# Antibody variants against a gammaproteobacterial mobilization protein

Target, a mobilization protein from Gammaproteobacteria: MAKLEEQRARINAEIQRVRAREQQQERKNETRRKVLVGAMILAKVNSSEWPEDRLMAAMDAYLERDHDRALFGLPPRQKD

Starting antibody Fv, numbered sequentially along each chain: VH: QITLKESGPTLVKPTQTLTLTCTVSGFDVAPYFIHWIRQPPGKALEWLGVISNFDIIRYNAAFMSRLTITKDNSKNQVVLTMNNMDPVDTATYYCARLESKPKRLAYWGQGTLVTVSS VL: DIQMTQSPSSLSASVGDRVTITCKASQDIEKRLAWYQQKPGKAPKLLIYDASTRETGVPDRFSGSGYGTDFTFTISSLQPEDIATYFCQQSFTDFFTFGQGTKLEIK

Structure prediction before any mutation:
Amino acid sequence: MAKLEEQRARINAEIQRVRAREQQQERKNETRRKVLVGAMILAKVNSSEWPEDRLMAAMDAYLERDHDRALFGLPPRQKD
Amino acid sequence: QITLKESGPTLVKPTQTLTLTCTVSGFDVAPYFIHWIRQPPGKALEWLGVISNFDIIRYNAAFMSRLTITKDNSKNQVVLTMNNMDPVDTATYYCARLESKPKRLAYWGQGTLVTVSS
Amino acid sequence: DIQMTQSPSSLSASVGDRVTITCKASQDIEKRLAWYQQKPGKAPKLLIYDASTRETGVPDRFSGSGYGTDFTFTISSLQPEDIATYFCQQSFTDFFTFGQGTKLEIK
């Protein structure tokens, strides 16, 4: 009884370690996908395929938090 | 208070390299576009170039072979380097901050006169 | 390059006069035009952006209009402190260009 429960606890702990490692890898992959999208957009702006005004207008429309807007030199959102 | 200040040599000999520093205060330079503009005495303003918030650079084609703009966010500075100076490059040099919404050059430095002569 | 041509190159007027300066772009720049005032020994001061919008703190006597290629800057009642050179500037492209300037003098 006690020996069987101890063995089950060891197996469950190992399952949790494997799941945590898989979750960490997926979080890294999600972050890298976002970085790659950003890098592609900036490459288009740098080559003049995308005008800088359009990037700034898109960020102005998308960004809501004042702190995030400040990272792009944008003023706080206007209220109605 | 938002300010920009140009600093560097006031006298440069022909063929020498000019280095001017735009030091900003009252804001962090990283999120902003910084432009360089010059004005020869008694003449019109000439746009030289811009460095963006992503360090994307545009130069006036007339100067691009001699011109380098860099940004150092940790020092709150933008640096203009112009090679092979000539007496025709005698001018007051300005840096200015672009406002992005709406797009306009609202904040200018006081300017620095650079004289190129032997 | 978008060329900006101002007219006239110089202008003399009396206090209280209506002053008009024009700026013509070599191509359609929509409303992406600014007007600056520059006094001797000073940096340019932004007065008008987006063709017709006054910058904060700019007196009501300064106004602008236009769209496309033809733009007008107006001082409705000239004051002694308005002696300066006035410039237009396009921001339609990433590569800015300035007009050659209009020197305004008081008679």

All structures and binding effects here are computed predictions, not measurements.

## Design 1: heavy-chain Tyr32Ala + Phe33Leu + Asn53Tyr

The combination Tyr32Ala + Phe33Leu + Asn53Tyr is predicted to destabilize binding relative to the starting antibody. It removes two aromatic rings from CDR-H1 and adds one to CDR-H2. Neither antibody can be placed reliably on the target, so contacts cannot explain the loss. The start remains the parent, the best design so far, on which the next is built.

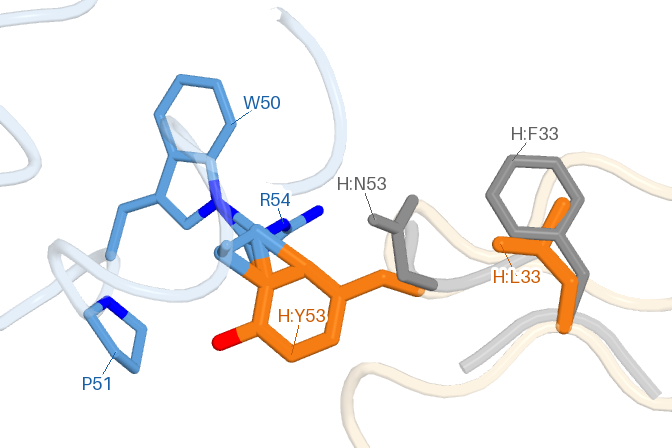
Heavy-chain Asn53Tyr and Phe33Leu, with the parent laid onto the variant's pose, showing old side chains in gray, new ones in orange and target Trp50, Pro51 and Arg54 in blue. Each close-up shows one of several predicted models, with close polar atoms joined by dashes; the text counts only contacts that most of the models share.

## Design 2: heavy-chain Phe33Asn

Under Phe33Asn, predicted binding to the target is better. The complex now has a defined arrangement, in which Asn33 of CDR-H1 hydrogen-bonds to target Glu52. A small amide probably suits this carboxylate better than a bulky, nonpolar ring does. This design becomes the parent.

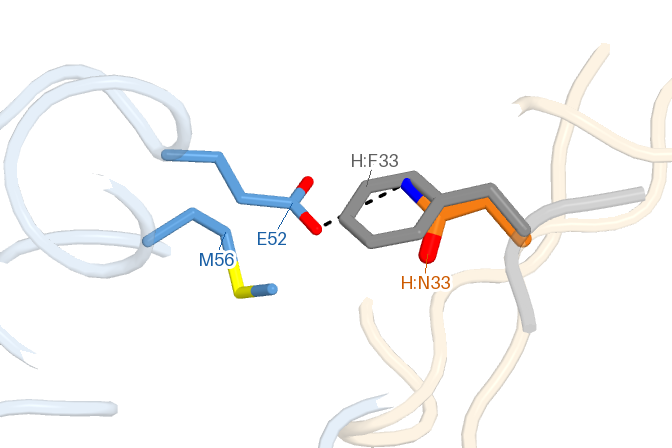
Heavy-chain Phe33Asn with target Glu52 and Met56.

## Design 3: heavy-chain Asn33Glu + Ile57Lys + Lys101Pro

Against the parent, Asn33Glu + Ile57Lys + Lys101Pro loses on predicted affinity. In the parent, Lys101 of CDR-H3 forms a salt bridge with target Asp60 and rests against target Pro75, while heavy-chain Ile57 has no consistent contact. Proline cannot keep that bridge, and Glu33 would bring a negative charge toward target Glu52. Either could hurt, but the mutations come together and the variant's placement is uncertain.

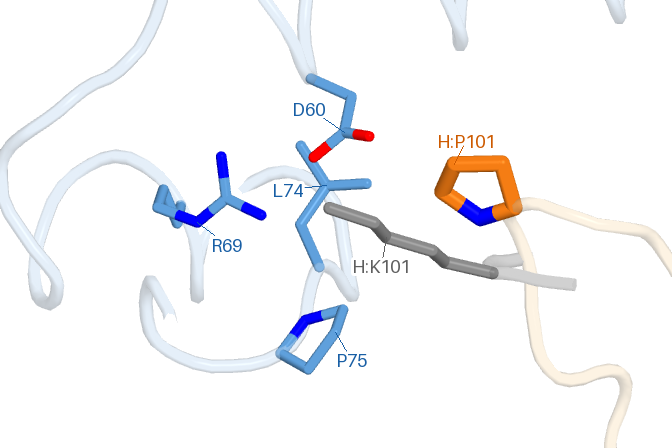
Heavy-chain Lys101Pro with target Asp60, Arg69, Leu74 and Pro75.

## Design 4: heavy-chain Ile56His

The Ile56His design is expected to bind more weakly than the parent. Ile56, in CDR-H2, lies against target Val45 and Asn46. A flat, more polar imidazole may fit that surface poorly, though there is no dependable structure of the variant to check.

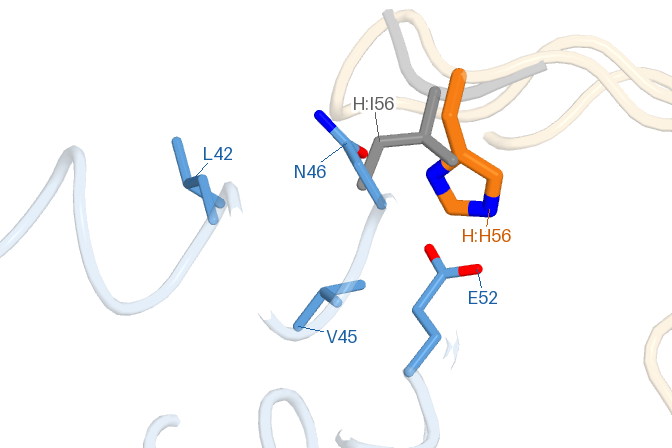
Heavy-chain Ile56His with target Leu42, Val45, Asn46 and Glu52.

## Design 5: heavy-chain Arg58Tyr

As a result of Arg58Tyr, computed affinity decreases. Arg58 reaches from CDR-H2 to hydrogen-bond with target Ser48 and the backbone of target Val45 and Asn46. The variant's contacts are unresolved, but a single hydroxyl is unlikely to replace the network that a guanidinium group supports.

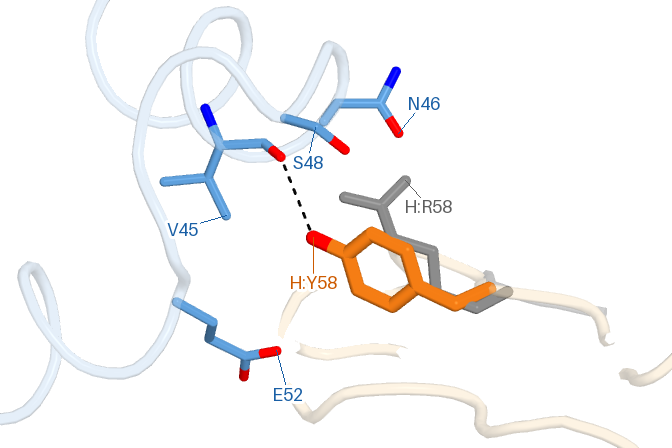
Heavy-chain Arg58Tyr with target Val45, Asn46, Ser48 and Glu52.

## Design 6: heavy-chain Ser100Gln

The mutation Ser100Gln is predicted to be roughly neutral for binding. Ser100, in CDR-H3, only grazes target Met56, Gly73 and Leu74, whereas the longer glutamine packs against that methionine. The cost of ordering a flexible polar side chain may offset the added contact. The parent keeps serine.

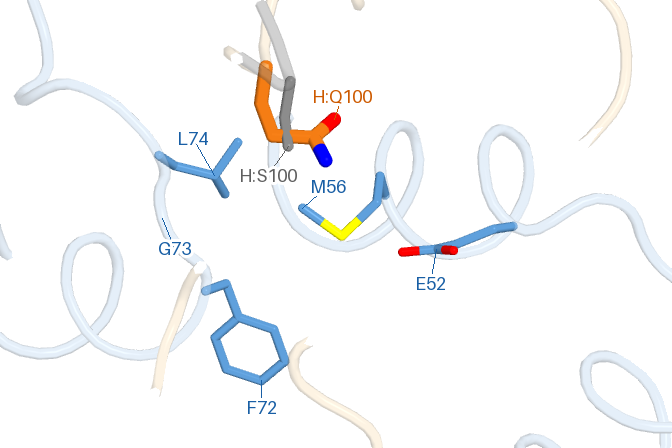
Heavy-chain Ser100Gln with target Glu52, Met56, Phe72, Gly73 and Leu74.

## Design 7: heavy-chain Phe54Ile

Under Phe54Ile, modelled binding is far worse. Phe54 of CDR-H2 sits in a hydrophobic patch formed by target Leu42, Leu55, Met56 and Phe72, and the variant has no well-defined binding mode. Isoleucine is also nonpolar, which suggests that the patch needs the size and flat shape of the ring.

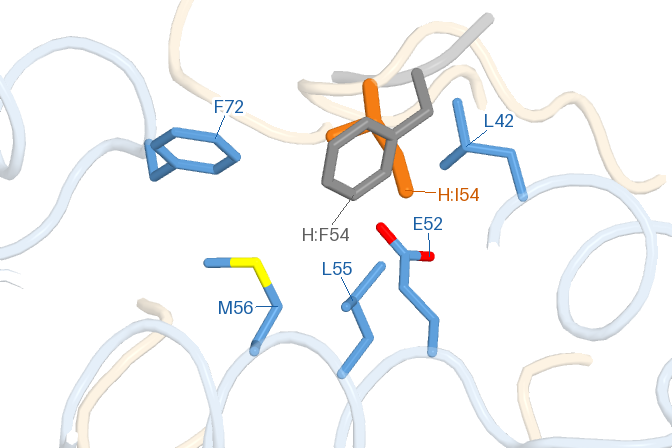
Heavy-chain Phe54Ile with target Leu42, Leu55, Met56 and Phe72.

## Design 8: heavy-chain Phe54Tyr

Against the parent, Phe54Tyr loses on predicted affinity. Tyrosine keeps the ring but adds a hydroxyl, which may be crowded or lack a hydrogen-bond partner in the nonpolar patch. Its contacts cannot be assigned, but a smaller loss than with isoleucine fits a role for the ring.

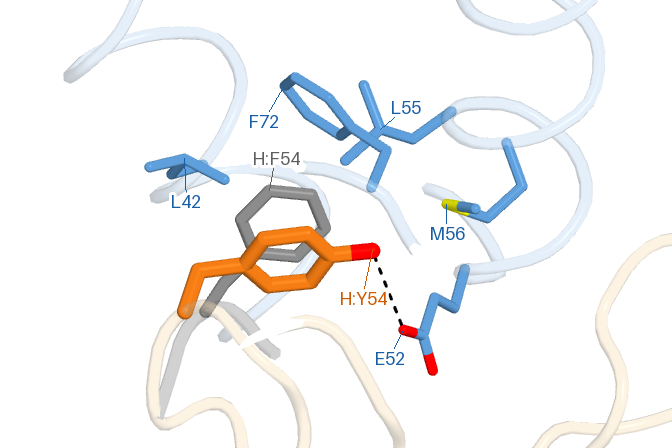
Heavy-chain Phe54Tyr with target Leu42, Leu55, Met56 and Phe72.

## Design 9: heavy-chain Asn33Tyr + Arg58Tyr + Lys101Asn

With Asn33Tyr + Arg58Tyr + Lys101Asn, the antibody is expected to bind far more weakly than the parent. The polar partners of target Glu52, Ser48 and Asp60 are all replaced, and no trustworthy complex emerges. Arg58Tyr is unfavorable alone, and the larger loss here suggests that one or both of the other mutations add to the cost.

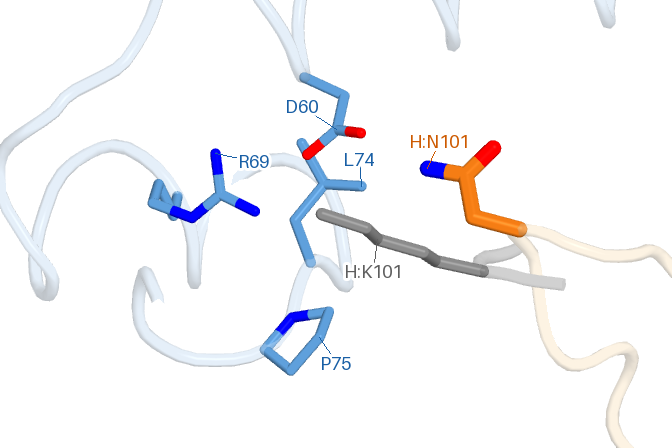
Heavy-chain Lys101Asn, laid onto the parent's pose, with target Asp60, Arg69, Leu74 and Pro75.

## Design 10: heavy-chain Phe54Val + Ile56Ser + Lys101Ile

As a result of Phe54Val + Ile56Ser + Lys101Ile, computed affinity falls sharply. The design gives up the ring in the hydrophobic patch, shortens the side chain beside target Val45 and removes the charge paired with target Asp60. Each is a plausible cost, but their shares cannot be separated and the new geometry is uncertain.

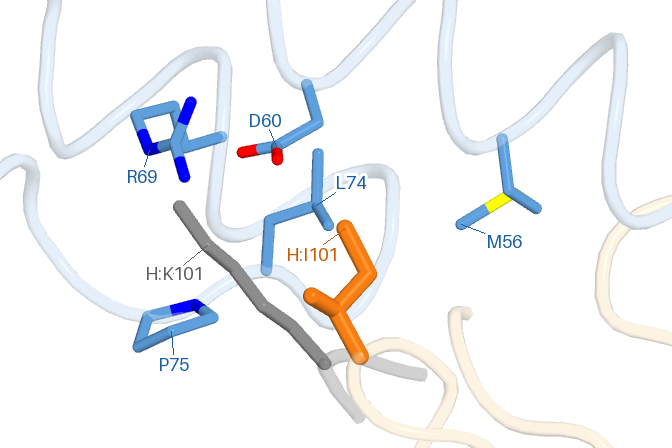
Heavy-chain Lys101Ile, laid onto the parent's pose, with target Met56, Asp60, Arg69, Leu74 and Pro75.

## Design 11: heavy-chain Asn53Leu

The mutation Asn53Leu is predicted to be strongly stabilizing for binding. Asn53 of CDR-H2 only brushes target Glu52 and Phe72, whereas leucine packs against the Phe72 ring. Similar in size but nonpolar, it probably extends the hydrophobic contact made by neighboring heavy-chain Phe54.

Changes elsewhere may help too: heavy-chain Pro31 gains contact with target Ala70, and light-chain Asp94 is no longer close to the like charge of target Glu52. This design becomes the parent.

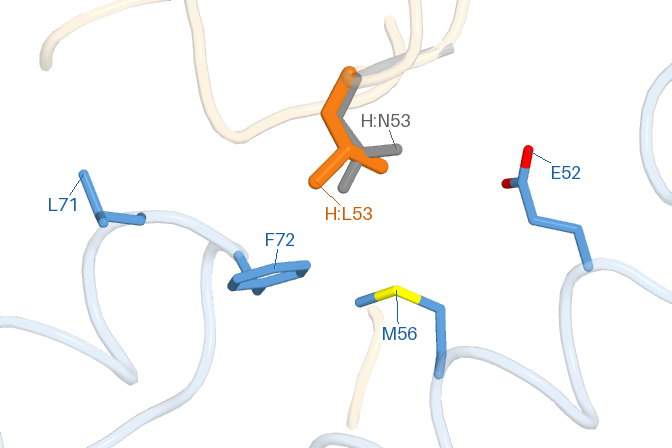
Heavy-chain Asn53Leu with target Glu52, Met56, Leu71 and Phe72.

## Design 12: heavy-chain Pro31Tyr + Ile56Gln + Ser100Trp

Under Pro31Tyr + Ile56Gln + Ser100Trp, predicted binding is better. In CDR-H1, Tyr31 keeps proline's contact with target Ala70 and Leu71, gives up target Phe72 and forms a backbone-to-backbone hydrogen bond with target Gly73. Heavy-chain Gln56 trades packing on target Val45 for hydrogen bonds to the backbone of target Leu42 and Asn46, a natural role for an amide. Heavy-chain Trp100 loses the hydrogen bond that serine makes to the target Gly73 backbone in this parent, but spreads its indole over target Glu52, Asp53 and Met56.

Heavy-chain Leu53 also gains contact with target Met56, while heavy-chain Phe54 and Lys103 stop packing against target Glu52 and Asp53, respectively. Light-chain Asp94 is again near target Glu52. This comparison cannot credit any single mutation, and all three pass into the new parent.

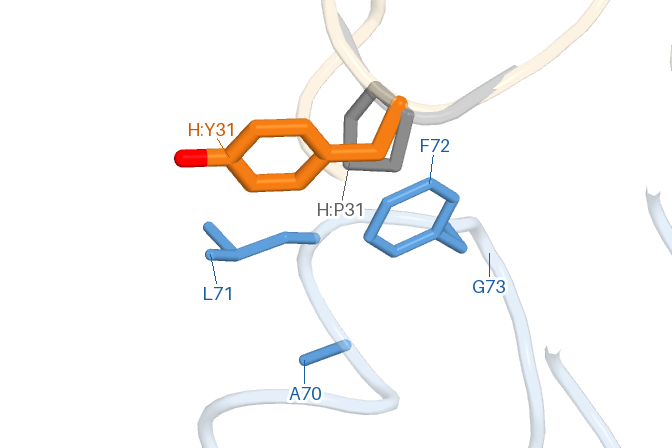
Heavy-chain Pro31Tyr with target Ala70, Leu71, Phe72 and Gly73.

## Design 13: heavy-chain Tyr32Asp

Against the parent, Tyr32Asp loses heavily on predicted affinity. Tyr32 of CDR-H1 rests on target Gly73, where the lack of a side chain lets a ring approach the backbone. Aspartate hardly reaches it, and a new contact between heavy-chain Trp100 and target Leu74 does not compensate. The contact change is modest for so large a loss, so desolvating the charge or disturbing the antibody loop may also matter.

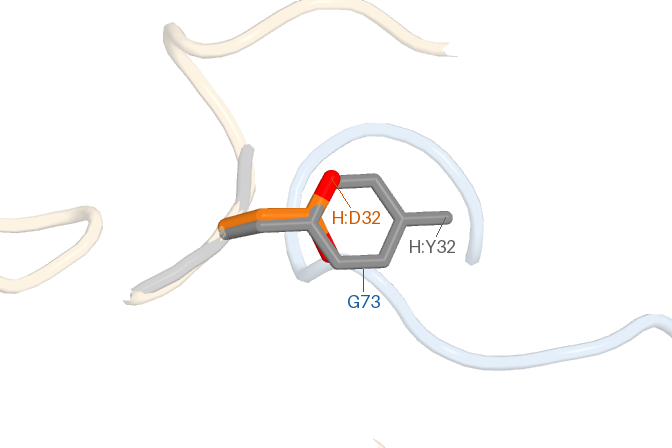
Heavy-chain Tyr32Asp with target Gly73.

## Design 14: heavy-chain Lys103Arg

The Lys103Arg design is expected to bind about as strongly as the parent. Lys103 of CDR-H3 makes only glancing contact with target Asp53. Arginine packs against that residue with the same charge, which apparently adds little. The parent keeps lysine.

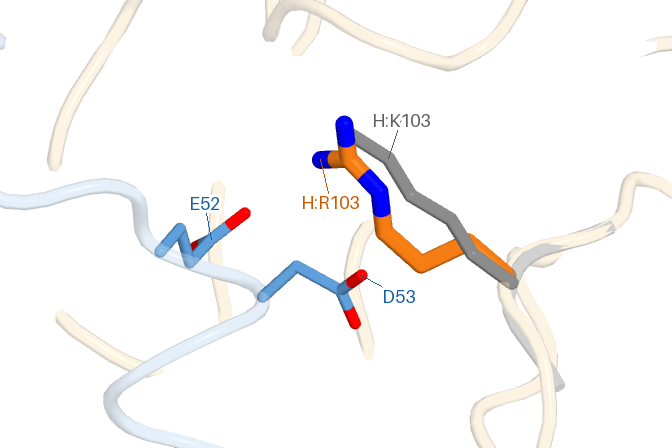
Heavy-chain Lys103Arg with target Glu52 and Asp53.

## Design 15: heavy-chain Tyr31Pro

After the reversion Tyr31Pro, computed affinity roughly holds. Proline loses the backbone hydrogen bond to target Gly73 but regains contact with target Phe72, apparently an even trade. The gain in design 12 therefore probably comes from heavy-chain Gln56, Trp100 or both. The parent retains Tyr31.

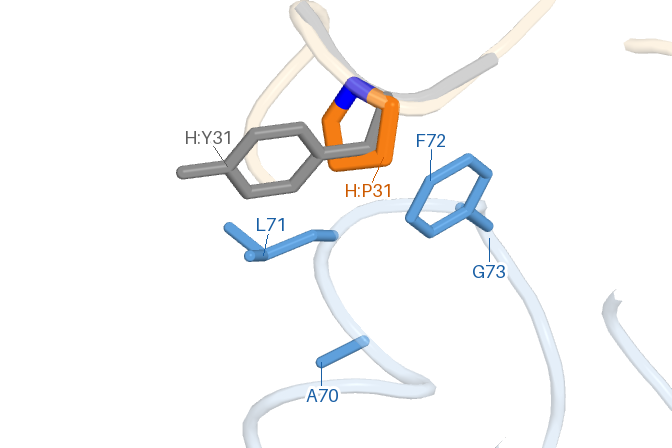
Heavy-chain Tyr31Pro with target Ala70, Leu71, Phe72 and Gly73.

## Design 16: heavy-chain Tyr31Thr + Trp100Tyr + Lys103Tyr

The combination Tyr31Thr + Trp100Tyr + Lys103Tyr is predicted to destabilize binding. Thr31 keeps the backbone hydrogen bond but loses target Ala70. Tyr100 covers target Met56 and Leu74, leaving the acidic pair that tryptophan reaches, while Tyr103 packs against target Asp53. Heavy-chain Leu53 also loses target Met56. Reduced packing may explain the result, though no mutation is isolated.

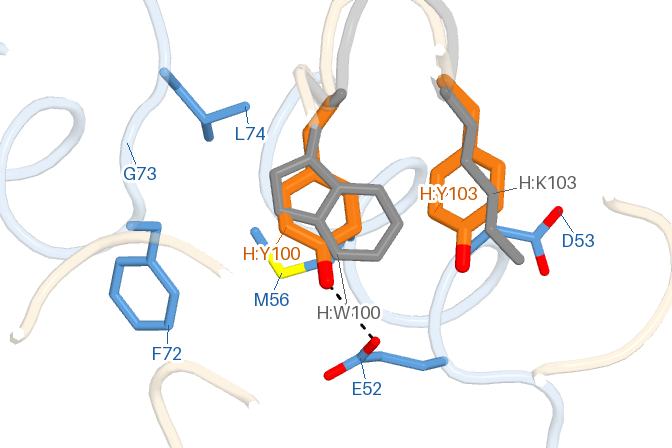
Heavy-chain Trp100Tyr and Lys103Tyr with target Glu52, Asp53, Met56 and Leu74.

## Design 17: heavy-chain Phe54Val

Under Phe54Val, modelled binding is far worse. Valine is probably too short to span target Leu42, Leu55, Met56 and Phe72 as the ring does. Even with heavy-chain Leu53 and Trp100 present, the antibody can no longer be placed with confidence.

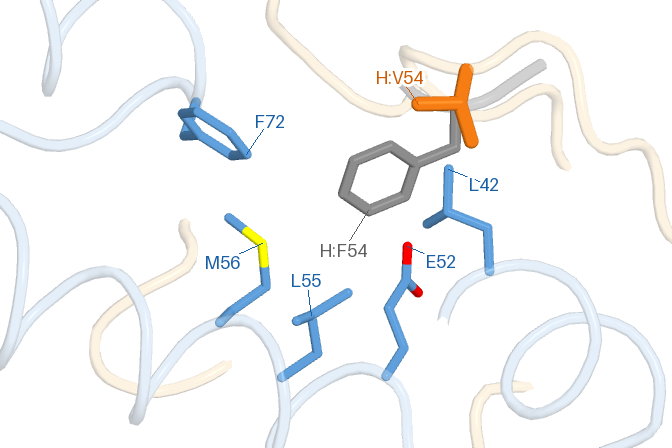
Heavy-chain Phe54Val, laid onto the parent's pose, with target Leu42, Leu55, Met56 and Phe72.

## The final design

Design 12 is the best overall: VH: QITLKESGPTLVKPTQTLTLTCTVSGFDVAYYNIHWIRQPPGKALEWLGVISLFDQIRYNAAFMSRLTITKDNSKNQVVLTMNNMDPVDTATYYCARLEWKPKRLAYWGQGTLVTVSS VL: DIQMTQSPSSLSASVGDRVTITCKASQDIEKRLAWYQQKPGKAPKLLIYDASTRETGVPDRFSGSGYGTDFTFTISSLQPEDIATYFCQQSFTDFFTFGQGTKLEIK

It carries heavy-chain Pro31Tyr + Phe33Asn + Asn53Leu + Ile56Gln + Ser100Trp. It is predicted to bind far better than the start, with moderate confidence in the modelled interface.

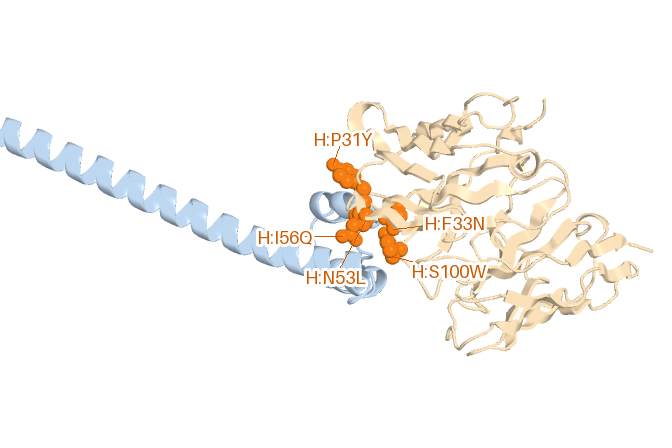
The final complex, with the target in pale blue, the antibody in pale orange and side chains that differ from the start as orange spheres.

## What this target wants from a binder

The predictions favor a hydrophobic center in CDR-H2: heavy-chain Phe54 against target Leu42, Leu55, Met56 and Phe72, with heavy-chain Leu53 alongside. Around it, they favor a small amide at heavy-chain 33 for target Glu52, arginine at heavy-chain 58 for the target backbone near Asn46, and tyrosine at heavy-chain 32 over target Gly73.

Heavy-chain Gln56 and Trp100 are favored as a pair, offering hydrogen bonds and a broad ring. Heavy-chain Lys101 and light-chain Arg32 form modelled salt bridges to target Asp60 and Asp53, respectively, though neither is tested alone. There is more freedom at heavy-chain 31 (tyrosine or proline) and 103 (lysine or arginine).

On the heavy chain, the predictions argue against a smaller branched side chain or an added hydroxyl at 54, aspartate at 32, phenylalanine at 33, asparagine at 53, histidine at 56 and tyrosine at 58.